The target is annotated as a viral A-type inclusion protein from the bacterium Mucilaginibacter, and the chain shown may be only one domain of it. The binder is a designed miniprotein of 65 residues.

Target sequence: MKYIKVLTISVLTSLILISCQDNKKQETDLLDGILKMHDKVMADDEAVMKNKILLDSLLKTKQIPENSATVFQTVQELDHANEAMENWMHQFNADYAGKPHDEIMQYLTDQKKKLSAVDMQLDKAVKNSNTYLSTIKK

Starting binder sequence: NNSSDDDMTEEERERKRREKEMLIKLLKKLLKQLAEAKKAGDPFETMKIQMKIKEVLFRLKVPVN

Co-folded model of the target and the binder:
């Protein structure tokens, strides 16, 4: 009886540890994916900020028209993309110690999806502003 | 490997604390550099410092190794 009880507890403890290690790997892999995506997003955000600085300088020095709808839309897209990135970063929080595995996976999956949408917005803003800048920097 | 729960070992907890302290010290230095770049009127240097600040703020929100 005493040895059977100890053996049963040891087997149950071992199964729990194996399951927790797989869950932790899934969580870590998903977070690593977010960290890799964030590196790309930071590069795109830097390009957004660079193009905004260039457009602001051209506006200030009157080298491009202040009343152009295209200029206004291009600047607005850059500003909105940077704001989307800053909003994502302010609300993202990987401090989920003690939360259930399914809750962590749902949160990280949702956050990765949101960050992907932010990257698409940044990429579009960079491409559109690069296209505009290429028409005037000759 | 032996602790897959959210409770870290004391060594890991202390390393994480030291890494946070380092990041906070770096952030304070960057904020000072940002003020200097803005005063100098250098928009590209200001942007470079802003990007570094964003990276540090992000690292403060994720587990560090």
């Amino acid at each position: 009886m005493k040895y059977i009880k100890v053996l049963t507890i040891s087997v149950l403890t071992s199964l729990i540890l194996i399951s927790c290690q797989d869950n932790k790997k899934q969580e870590t892999d998903l977070l690593d994916g977010i960290l890799k995506m964030h590196d790309k997003v930071m590069a795109d955000d830097e390009a957004v900020m660079k193009n905004k600085i260039l457009l602001d300088s051209l506006l200030k020095t009157k080298q491009i028209p202040e009343n152009s709808a295209t200029v206004f839309q291009t600047v607005q897209e850059l500003d909105h993309a940077n704001e989307a990135m800053e909003n994502w970063m302010h609300q993202f929080n990987a401090d989920y110690a003690g939360k259930p595995h399914d809750e962590i996976m749902q949160y990280l999956t949702d956050q990765k999806k949101k960050l992907s949408a932010v990257d698409m917005q940044l990429d579009k803003a960079v491409k559109n502003s690069n296209t505009y800048l290429s028409t005037i920097k000759k | 490997n032996n602790s897959s729960d959210d409770d870290m070992t004391e060594e890991e907890r202390e390393r994480k604390r030291r890494e946070k302290e380092m990041l906070i010290k770096l952030l304070k230095k960057l904020l000072k550099q940002l003020a200097e770049a803005k005063k100098a009127g250098d928009p590209f240097e200001t942007m470079k410092i802003q990007m570094k600040i964003k990276e540090v703020l992000f690292r403060l929100k994720v587990p560090v190794n």

The site lies mostly on the target's helices, with a short loop at one edge. It mixes greasy residues (Leu31, Leu35, Ile53, Leu54, Trp88, Phe92) with acidic ones (Asp39, Asp45, Glu46, Glu86).

The binder met it with its second helix. Pro43, Phe44 and Met47 lay near the target's Ile53, and Met51 sat against Met42, Asp45 and Glu46. Lys54 formed salt bridges with Asp45 and Glu86, while Phe58 filled a pocket lined by Leu35, His38, Trp88, Met89 and Phe92. Lys61 and Val62 covered the loop edge. The binder's Glu55 sat near the target's Asp39, which is also negative.

All structures and binding effects described here were computed, and none was measured in a laboratory.

## Variant 1: positions 2, 4 and 55

The substitutions were Asn2 to Asp, Ser4 to Asp and Glu55 to Lys. Together they were predicted to destabilize the complex, so the starting design remained the running best. On the first helix, Asp2 made no lasting contact and Asp4 only grazed the target's Gln21. On the second, Lys55 replaced a negative charge near Asp39 and lay against Met42, and Val62 gained Leu31. These contacts don't explain the loss.

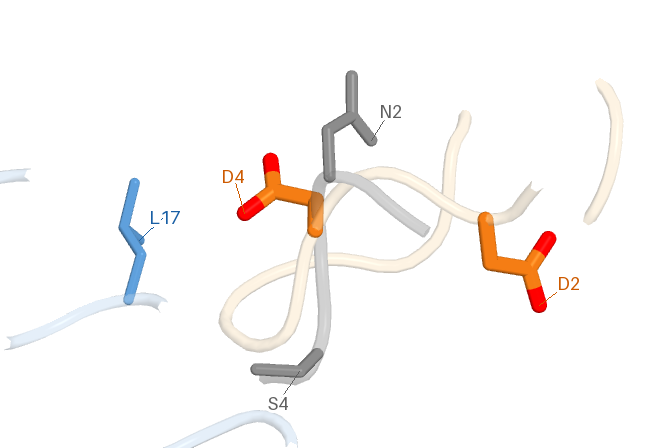
Close-up of Ser4 to Asp and Asn2 to Asp, with the old binder laid onto the new pose: old side chains gray, new ones orange, and the target's Leu17 blue. Only one of the repeated predictions is pictured each time, with dashes for its possible hydrogen bonds; the text goes by what most predictions agree on, which may be fewer bonds.

## Variant 2: positions 43, 45 and 55

Pro43 to Glu, Glu45 to Lys and Glu55 to Lys were made together. This set was predicted to stabilize the complex and became the running best. Glu43 kept only a light touch on the target's Ile53, and residue 45 had no lasting contact before or after. Lys55 again reached Met42. The binder shifted slightly: Phe44 gained Lys50, while Gln50 lost Met49. Removing the negative charge beside Asp39 probably helped, but variant 1 shared that change and lost, so it can't take the credit alone.

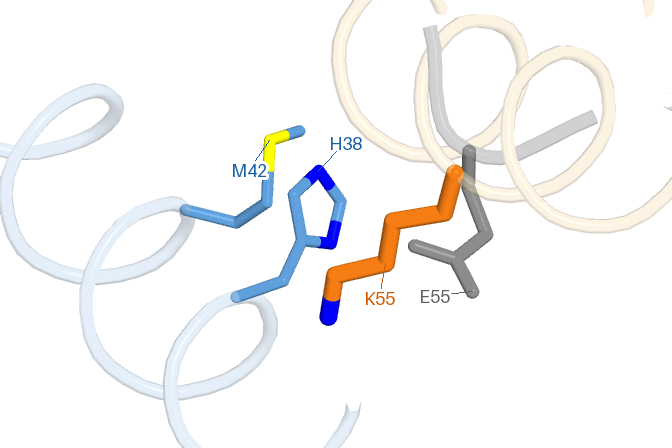
Close-up of Glu55 to Lys, with the target's His38 and Met42.

## Variant 3: positions 28, 44 and 49

Lys28 to Arg, Phe44 to Ile and Ile49 to Pro came next. The trio was expected to destabilize the complex, and the running best stood. Residues 28 and 49 had no lasting target contact in either design. Phe44 had lain against the target's Lys50, whereas Ile44 merely brushed Ile53, probably because its side chain is smaller. Lys55 also lost Met42. Which substitution did the harm isn't settled.

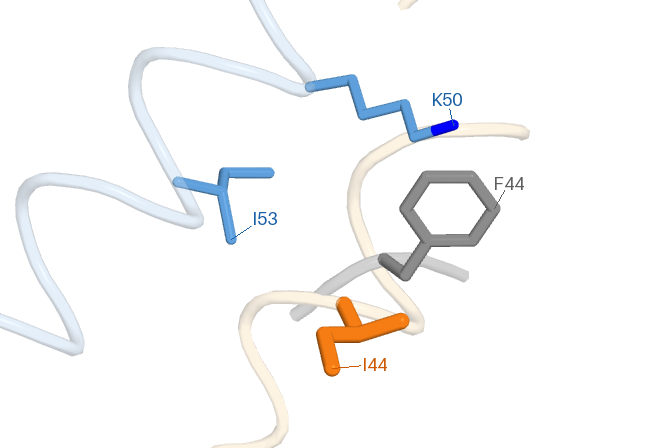
Close-up of Phe44 to Ile, with the target's Lys50 and Ile53.

## Variant 4: positions 54, 61 and 62

Here Lys54 became Arg, Lys61 became Tyr and Val62 became Ala. A large destabilization of the complex was predicted, and the variant was dropped. Arg54 kept the salt bridge with the target's Asp45 but lost the one with Glu86. Lys61 had hydrogen-bonded to the backbone of Met89, His90 and Phe92, and Tyr61 held none of these. Ala62 only skimmed Leu35 and Phe92, likely because it is smaller than Val. The three losses can't be ranked.

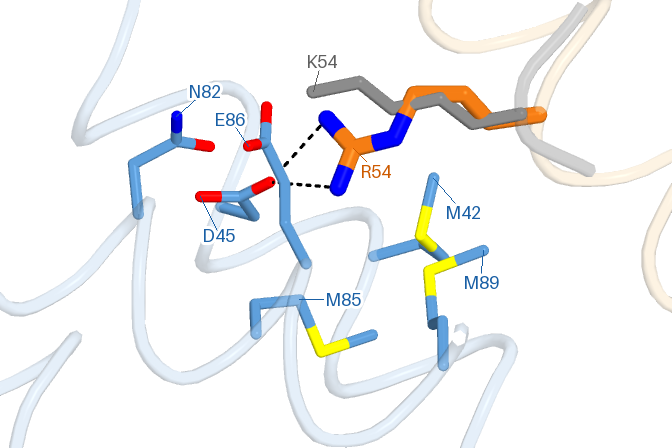
Close-up of Lys54 to Arg, with the target's Met42, Asp45, Asn82, Met85, Glu86 and Met89.

## Variant 5: positions 1, 43 and 54

The substitutions Asn1 to Asp, Glu43 to Arg and Lys54 to Ile were predicted to destabilize the complex strongly, leaving the running best in place. The model gave no reliable placement for this binder, so its new contacts can't be read. Before the change, Asn1 and Glu43 had touched the target only lightly, while Lys54 bridged Asp45 and Glu86. Ile carries no charge to answer those acids, a plausible part of the loss.

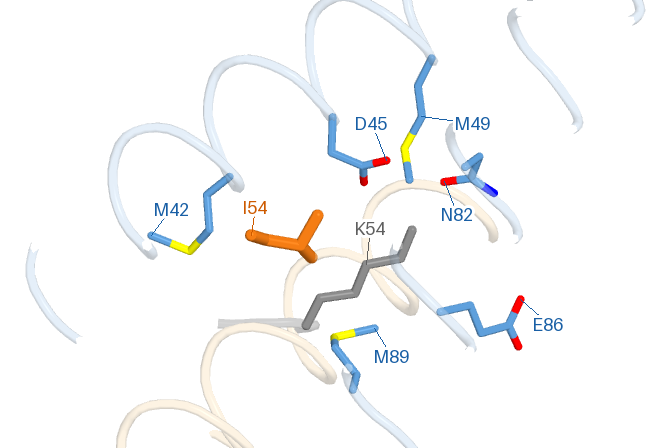
Close-up of Lys54 to Ile, with the target's Met42, Asp45, Met49, Asn82, Glu86 and Met89.

## Variant 6: positions 44, 47 and 61

Phe44 to Tyr, Met47 to Arg and Lys61 to Tyr were tried together. The complex was predicted to be greatly destabilized, and the set was not kept. Again the binder could not be placed with confidence. Met47 had rested against the target's Glu46, Met49, Lys50 and Ile53. Arg47 would bring a positive charge to a largely greasy spot that includes a lysine, which may have counted against it, though the other two substitutions may share the blame.

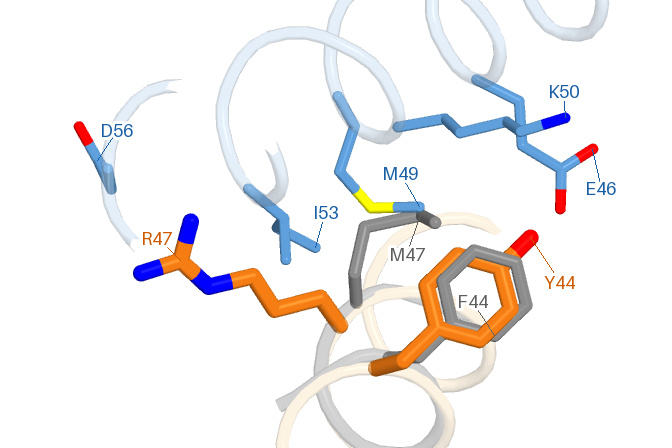
Close-up of Met47 to Arg and Phe44 to Tyr, with the target's Glu46, Met49, Lys50, Ile53 and Asp56.

## Variant 7: position 19

Glu19 to Lys was made alone. It was predicted to stabilize the complex and became the running best. Residue 19, on the first helix, had no lasting target contact before or after. The differences appeared on the second helix, where Lys55 and Arg59 both gained salt bridges with the target's Asp39, while Lys54 and Lys55 moved off Met42. The gain belongs to this substitution, but the contacts don't show how it acted from a distance.

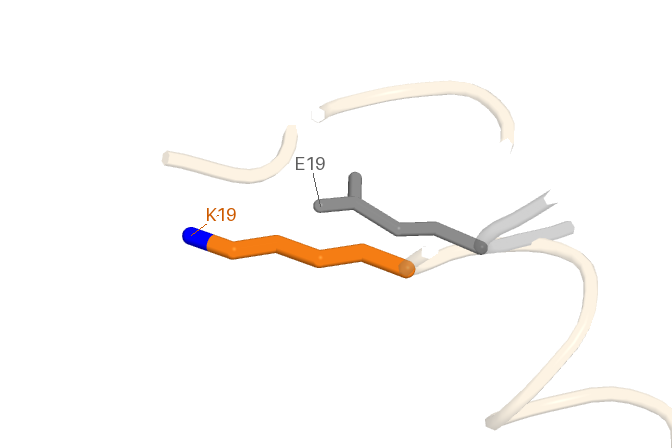
Close-up of Glu19 to Lys, where no target residue is close enough to be drawn.

## Variant 8: positions 43, 48 and 62

Glu43 to Leu, Lys48 to Ser and Val62 to Ile formed the next set. It was predicted to destabilize the complex by a wide margin, and the running best was unchanged. No trustworthy pose emerged. Val62 had been the main contact of the three, lying against the target's Leu35, Phe92 and Ala94; Glu43 and Lys48 had only skimmed Ile53 and Glu46. Nothing here shows which substitution was responsible.

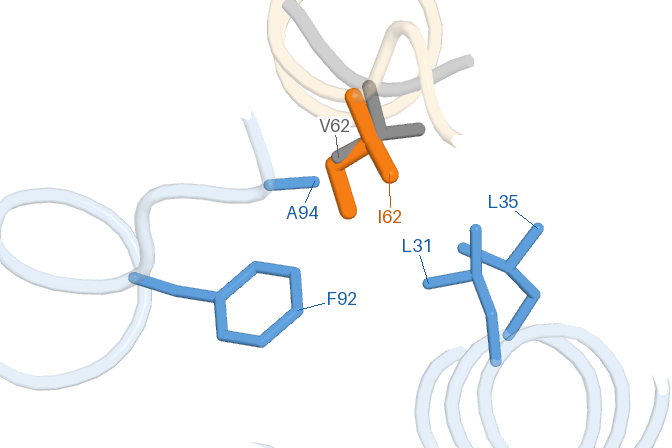
Close-up of Val62 to Ile, with the variant laid onto the earlier design's pose and the target's Leu31, Leu35, Phe92 and Ala94.

## Variant 9: position 44

Phe44 to Met, on its own, was predicted to leave the stability of the complex about the same, so it was not carried forward. Phe44 had touched the target's Lys50, Ile53 and Leu54. Met44 kept the first two and gave up Leu54. Met is also large and greasy, which probably explains why the swap was tolerated.

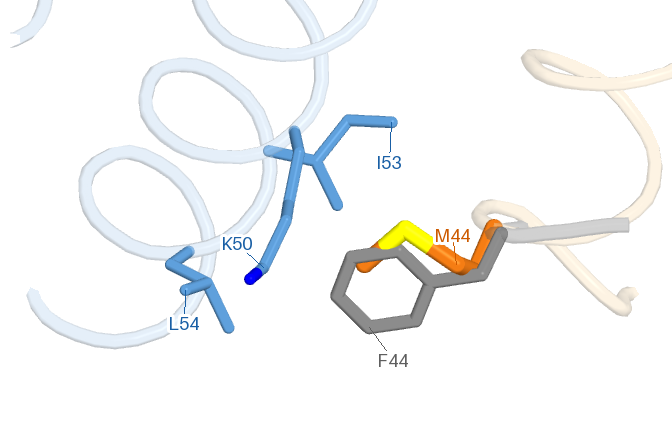
Close-up of Phe44 to Met, with the target's Lys50, Ile53 and Leu54.

## Variant 10: positions 44, 51 and 58

Phe44 to Val, Met51 to Ile and Phe58 to Leu followed. Together they were predicted to destabilize the complex severely, and they were set aside. Val44 scarcely met the target's Ile53. Ile51 lost Met42 and Asp45, and Leu58 lost Trp88 and Met89. The salt bridges from Lys55 and Arg59 to Asp39 also vanished, although Lys54 regained Asp45. All three new side chains are smaller, which likely left the greasy surface less well filled.

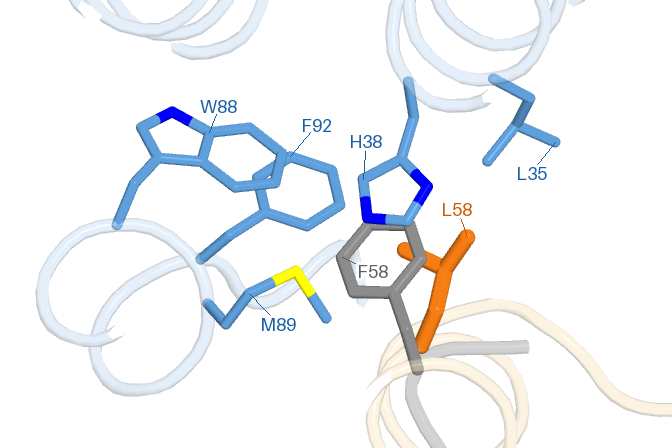
Close-up of Phe58 to Leu, with the target's Leu35, His38, Trp88, Met89 and Phe92.

## Variant 11: position 47

Met47 to Lys was a lone substitution. It was predicted to destabilize the complex, and the running best held. Lys47 still touched the target's Met49 and Ile53 but lost Glu46 and Lys50. Nearby, Lys48 gained a salt bridge with Glu46, which did not make up for the change. A positive charge probably suits this spot, with Lys50 close by, less well than a neutral, greasy side chain.

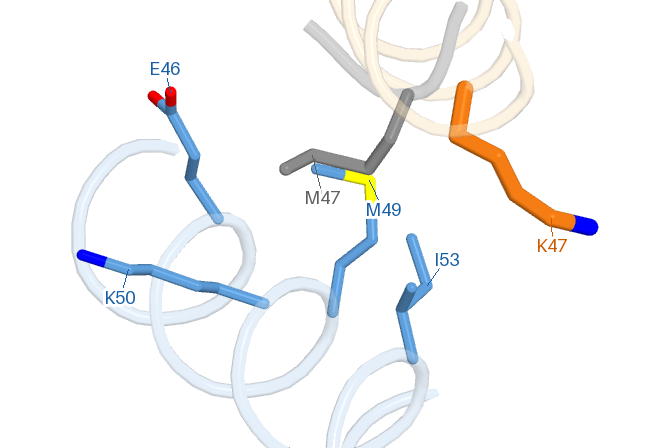
Close-up of Met47 to Lys, with the target's Glu46, Met49, Lys50 and Ile53.

## Variant 12: positions 51, 55 and 58

Met51 to Phe, Lys55 to Ala and Phe58 to Asn were combined. A strong destabilization of the complex was predicted, and none was retained. The pose was too uncertain to read. At stake were Met51's contacts with the target's Met42, Asp45 and Glu46, Lys55's salt bridge with Asp39, and Phe58's broad contact with the pocket. Asn is smaller and polar, a likely poor match for that pocket, but the set doesn't isolate it.

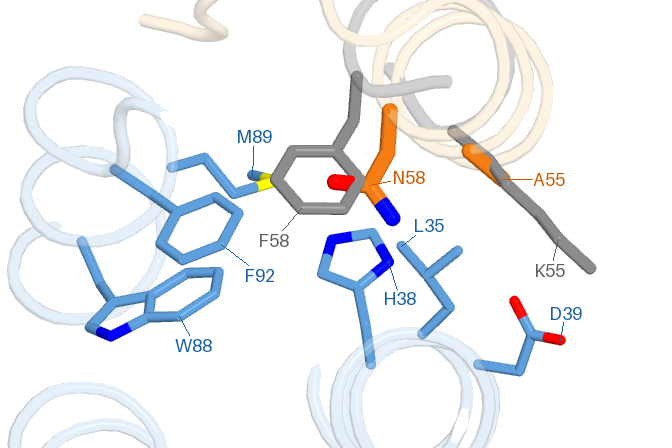
Close-up of Phe58 to Asn and Lys55 to Ala, with the variant laid onto the earlier design's pose and the target's Leu35, His38, Asp39, Trp88, Met89 and Phe92.

## Variant 13: positions 44, 48 and 58

The substitutions were Phe44 to Trp, Lys48 to Trp and Phe58 to Asp. The complex was predicted to be heavily destabilized, so the running best stayed. Once more the binder had no dependable placement. Asp58 would put a negative charge where an aromatic ring had met the target's Leu35, Trp88 and Phe92, a probable source of trouble. The two Trp substitutions can't be judged separately.

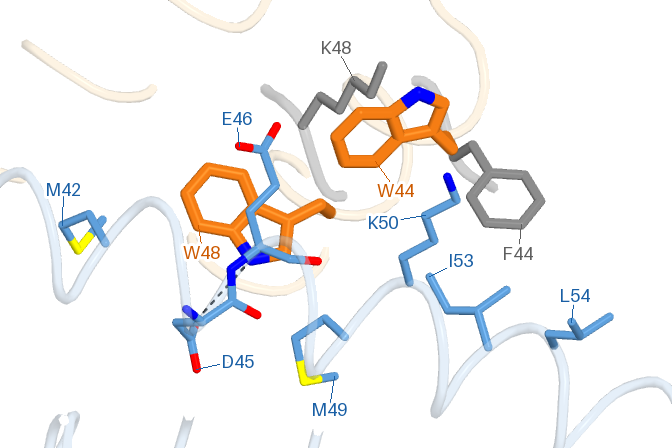
Close-up of Phe44 to Trp and Lys48 to Trp, with the target's Met42, Asp45, Glu46, Met49, Lys50, Ile53 and Leu54.

## Variant 14: positions 5, 43 and 44

Asp5 to Glu, Glu43 to Gln and Phe44 to Met were tested as a set. It was predicted to destabilize the complex and was not adopted. Residue 5 had no lasting contact in either design, and Gln43 brushed the target's Ile53 much as Glu43 had. Met44 lost Leu54, just as in variant 9, where that substitution alone made little difference. The contacts therefore don't explain the loss.

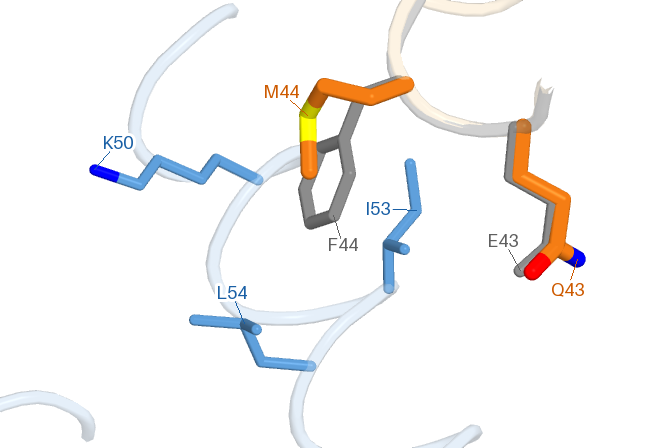
Close-up of Phe44 to Met and Glu43 to Gln, with the target's Lys50, Ile53 and Leu54.

## Variant 15: positions 43, 55 and 63

Glu43 to Leu, Lys55 to Arg and Pro63 to Ser were introduced together. They were predicted to stabilize the complex and became the running best. Leu43 settled against the target's Ile53, where Glu43 had only grazed it, probably because a greasy side chain suits a greasy neighbor. Arg55 kept the salt bridge with Asp39. Ser63 lost Leu31, but Val62 picked it up, and Asn65 gained Asp95. The credit can't be divided among the three.

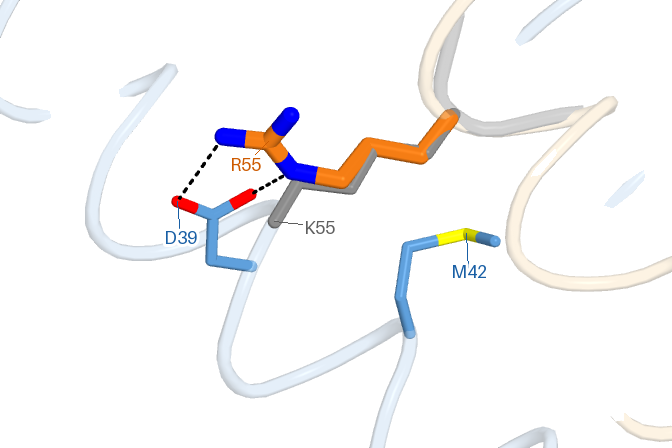
Close-up of Lys55 to Arg, with the target's Asp39 and Met42.

## Variant 16: position 44

Phe44 to Met was tried alone on this new background. Little change in the stability of the complex was predicted, and Phe44 stayed. Met44 kept the target's Lys50 and Ile53 but lost Leu54, and neighboring Leu43 lost its contact with Ile53. As before, another large, greasy side chain seemed an adequate substitute.

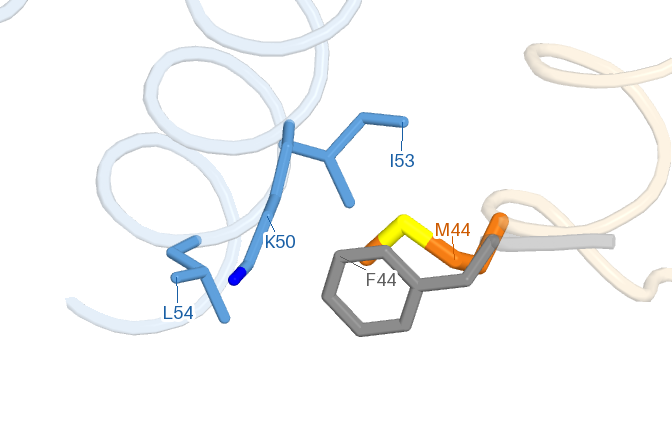
Close-up of Phe44 to Met, made in the design carrying Leu43, with the target's Lys50, Ile53 and Leu54.

## Variant 17: position 58

Phe58 to Thr, a single substitution, was predicted to destabilize the complex greatly, and it was rejected. The binder could no longer be placed reliably. Phe58 had touched the target's Leu35, His38, Trp88, Met89 and Phe92. Thr is smaller, more polar and not aromatic, so it probably could not fill that space. Here the loss belongs to position 58 alone.

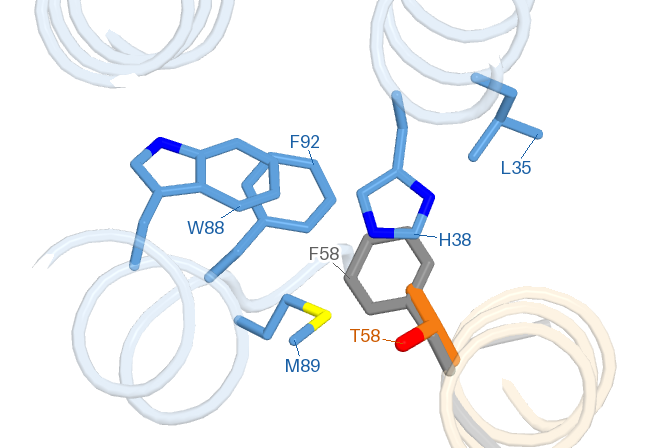
Close-up of Phe58 to Thr, with the variant laid onto the earlier design's pose and the target's Leu35, His38, Trp88, Met89 and Phe92.

## Variant 18: positions 20, 44 and 55

Lys20 to Ala, Phe44 to Met and Arg55 to Lys were made together. They were predicted to destabilize the complex by a large amount, and the running best was kept. No confident placement was found. Met44 alone had made little difference on this same background, so the loss probably involves Ala20, Lys55 or the combination. Lys20 had no lasting target contact, and the contacts give no reason.

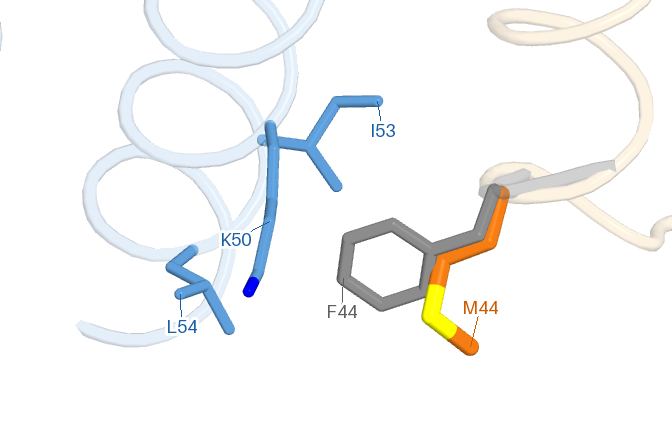
Close-up of Phe44 to Met, made alongside changes at positions 20 and 55, with the variant laid onto the earlier design's pose and the target's Lys50, Ile53 and Leu54.

## The final design

The overall best was variant 15, predicted to form a far more stable complex than the starting design. It differs from the start at five positions: Leu43, Lys45, Arg55, Lys19 and Ser63.

Final binder sequence: NNSSDDDMTEEERERKRRKKEMLIKLLKKLLKQLAEAKKAGDLFKTMKIQMKIKRVLFRLKVSVN

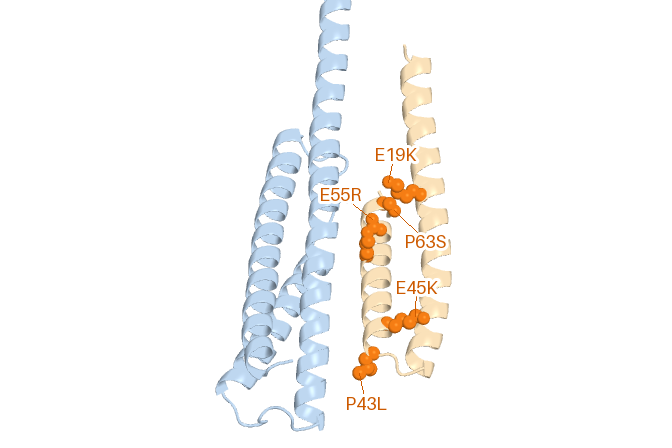
The whole final complex, with the target pale blue, the binder pale orange, and the side chains that differ from the start shown as orange spheres.

## What this target wants from a binder

The predictions favor a second helix that pairs greasy side chains with the target's greasy patches and positive ones with its acids. Phe58 is the clearest anchor: Thr alone was predicted to be very costly, and Leu, Asn and Asp all appeared in sets that lost heavily. Position 47 favors Met over Lys, and Arg fared badly in company. Position 44 accepts Phe or Met; Ile, Val, Tyr and Trp appeared only in losing sets, so their own effects remain uncertain.

Near the target's Asp39, the predictions favor a positive residue 55, with Arg59 beside it, though no variant isolated residue 55. Lys54 faces Asp45 and Glu86, and Lys61 reaches the loop backbone; every set replacing either lost heavily. The same holds for Met51 and Val62, always with other substitutions present. Leu43 suits Ile53 in the best design, yet it also appeared in a losing set, so its own value is unproven.

Away from the interface, Lys19 helped by itself, a reminder that a residue without target contacts can still matter. The main things to avoid are small or polar replacements at Phe58, a positive charge at Met47, and a negative charge facing Asp39.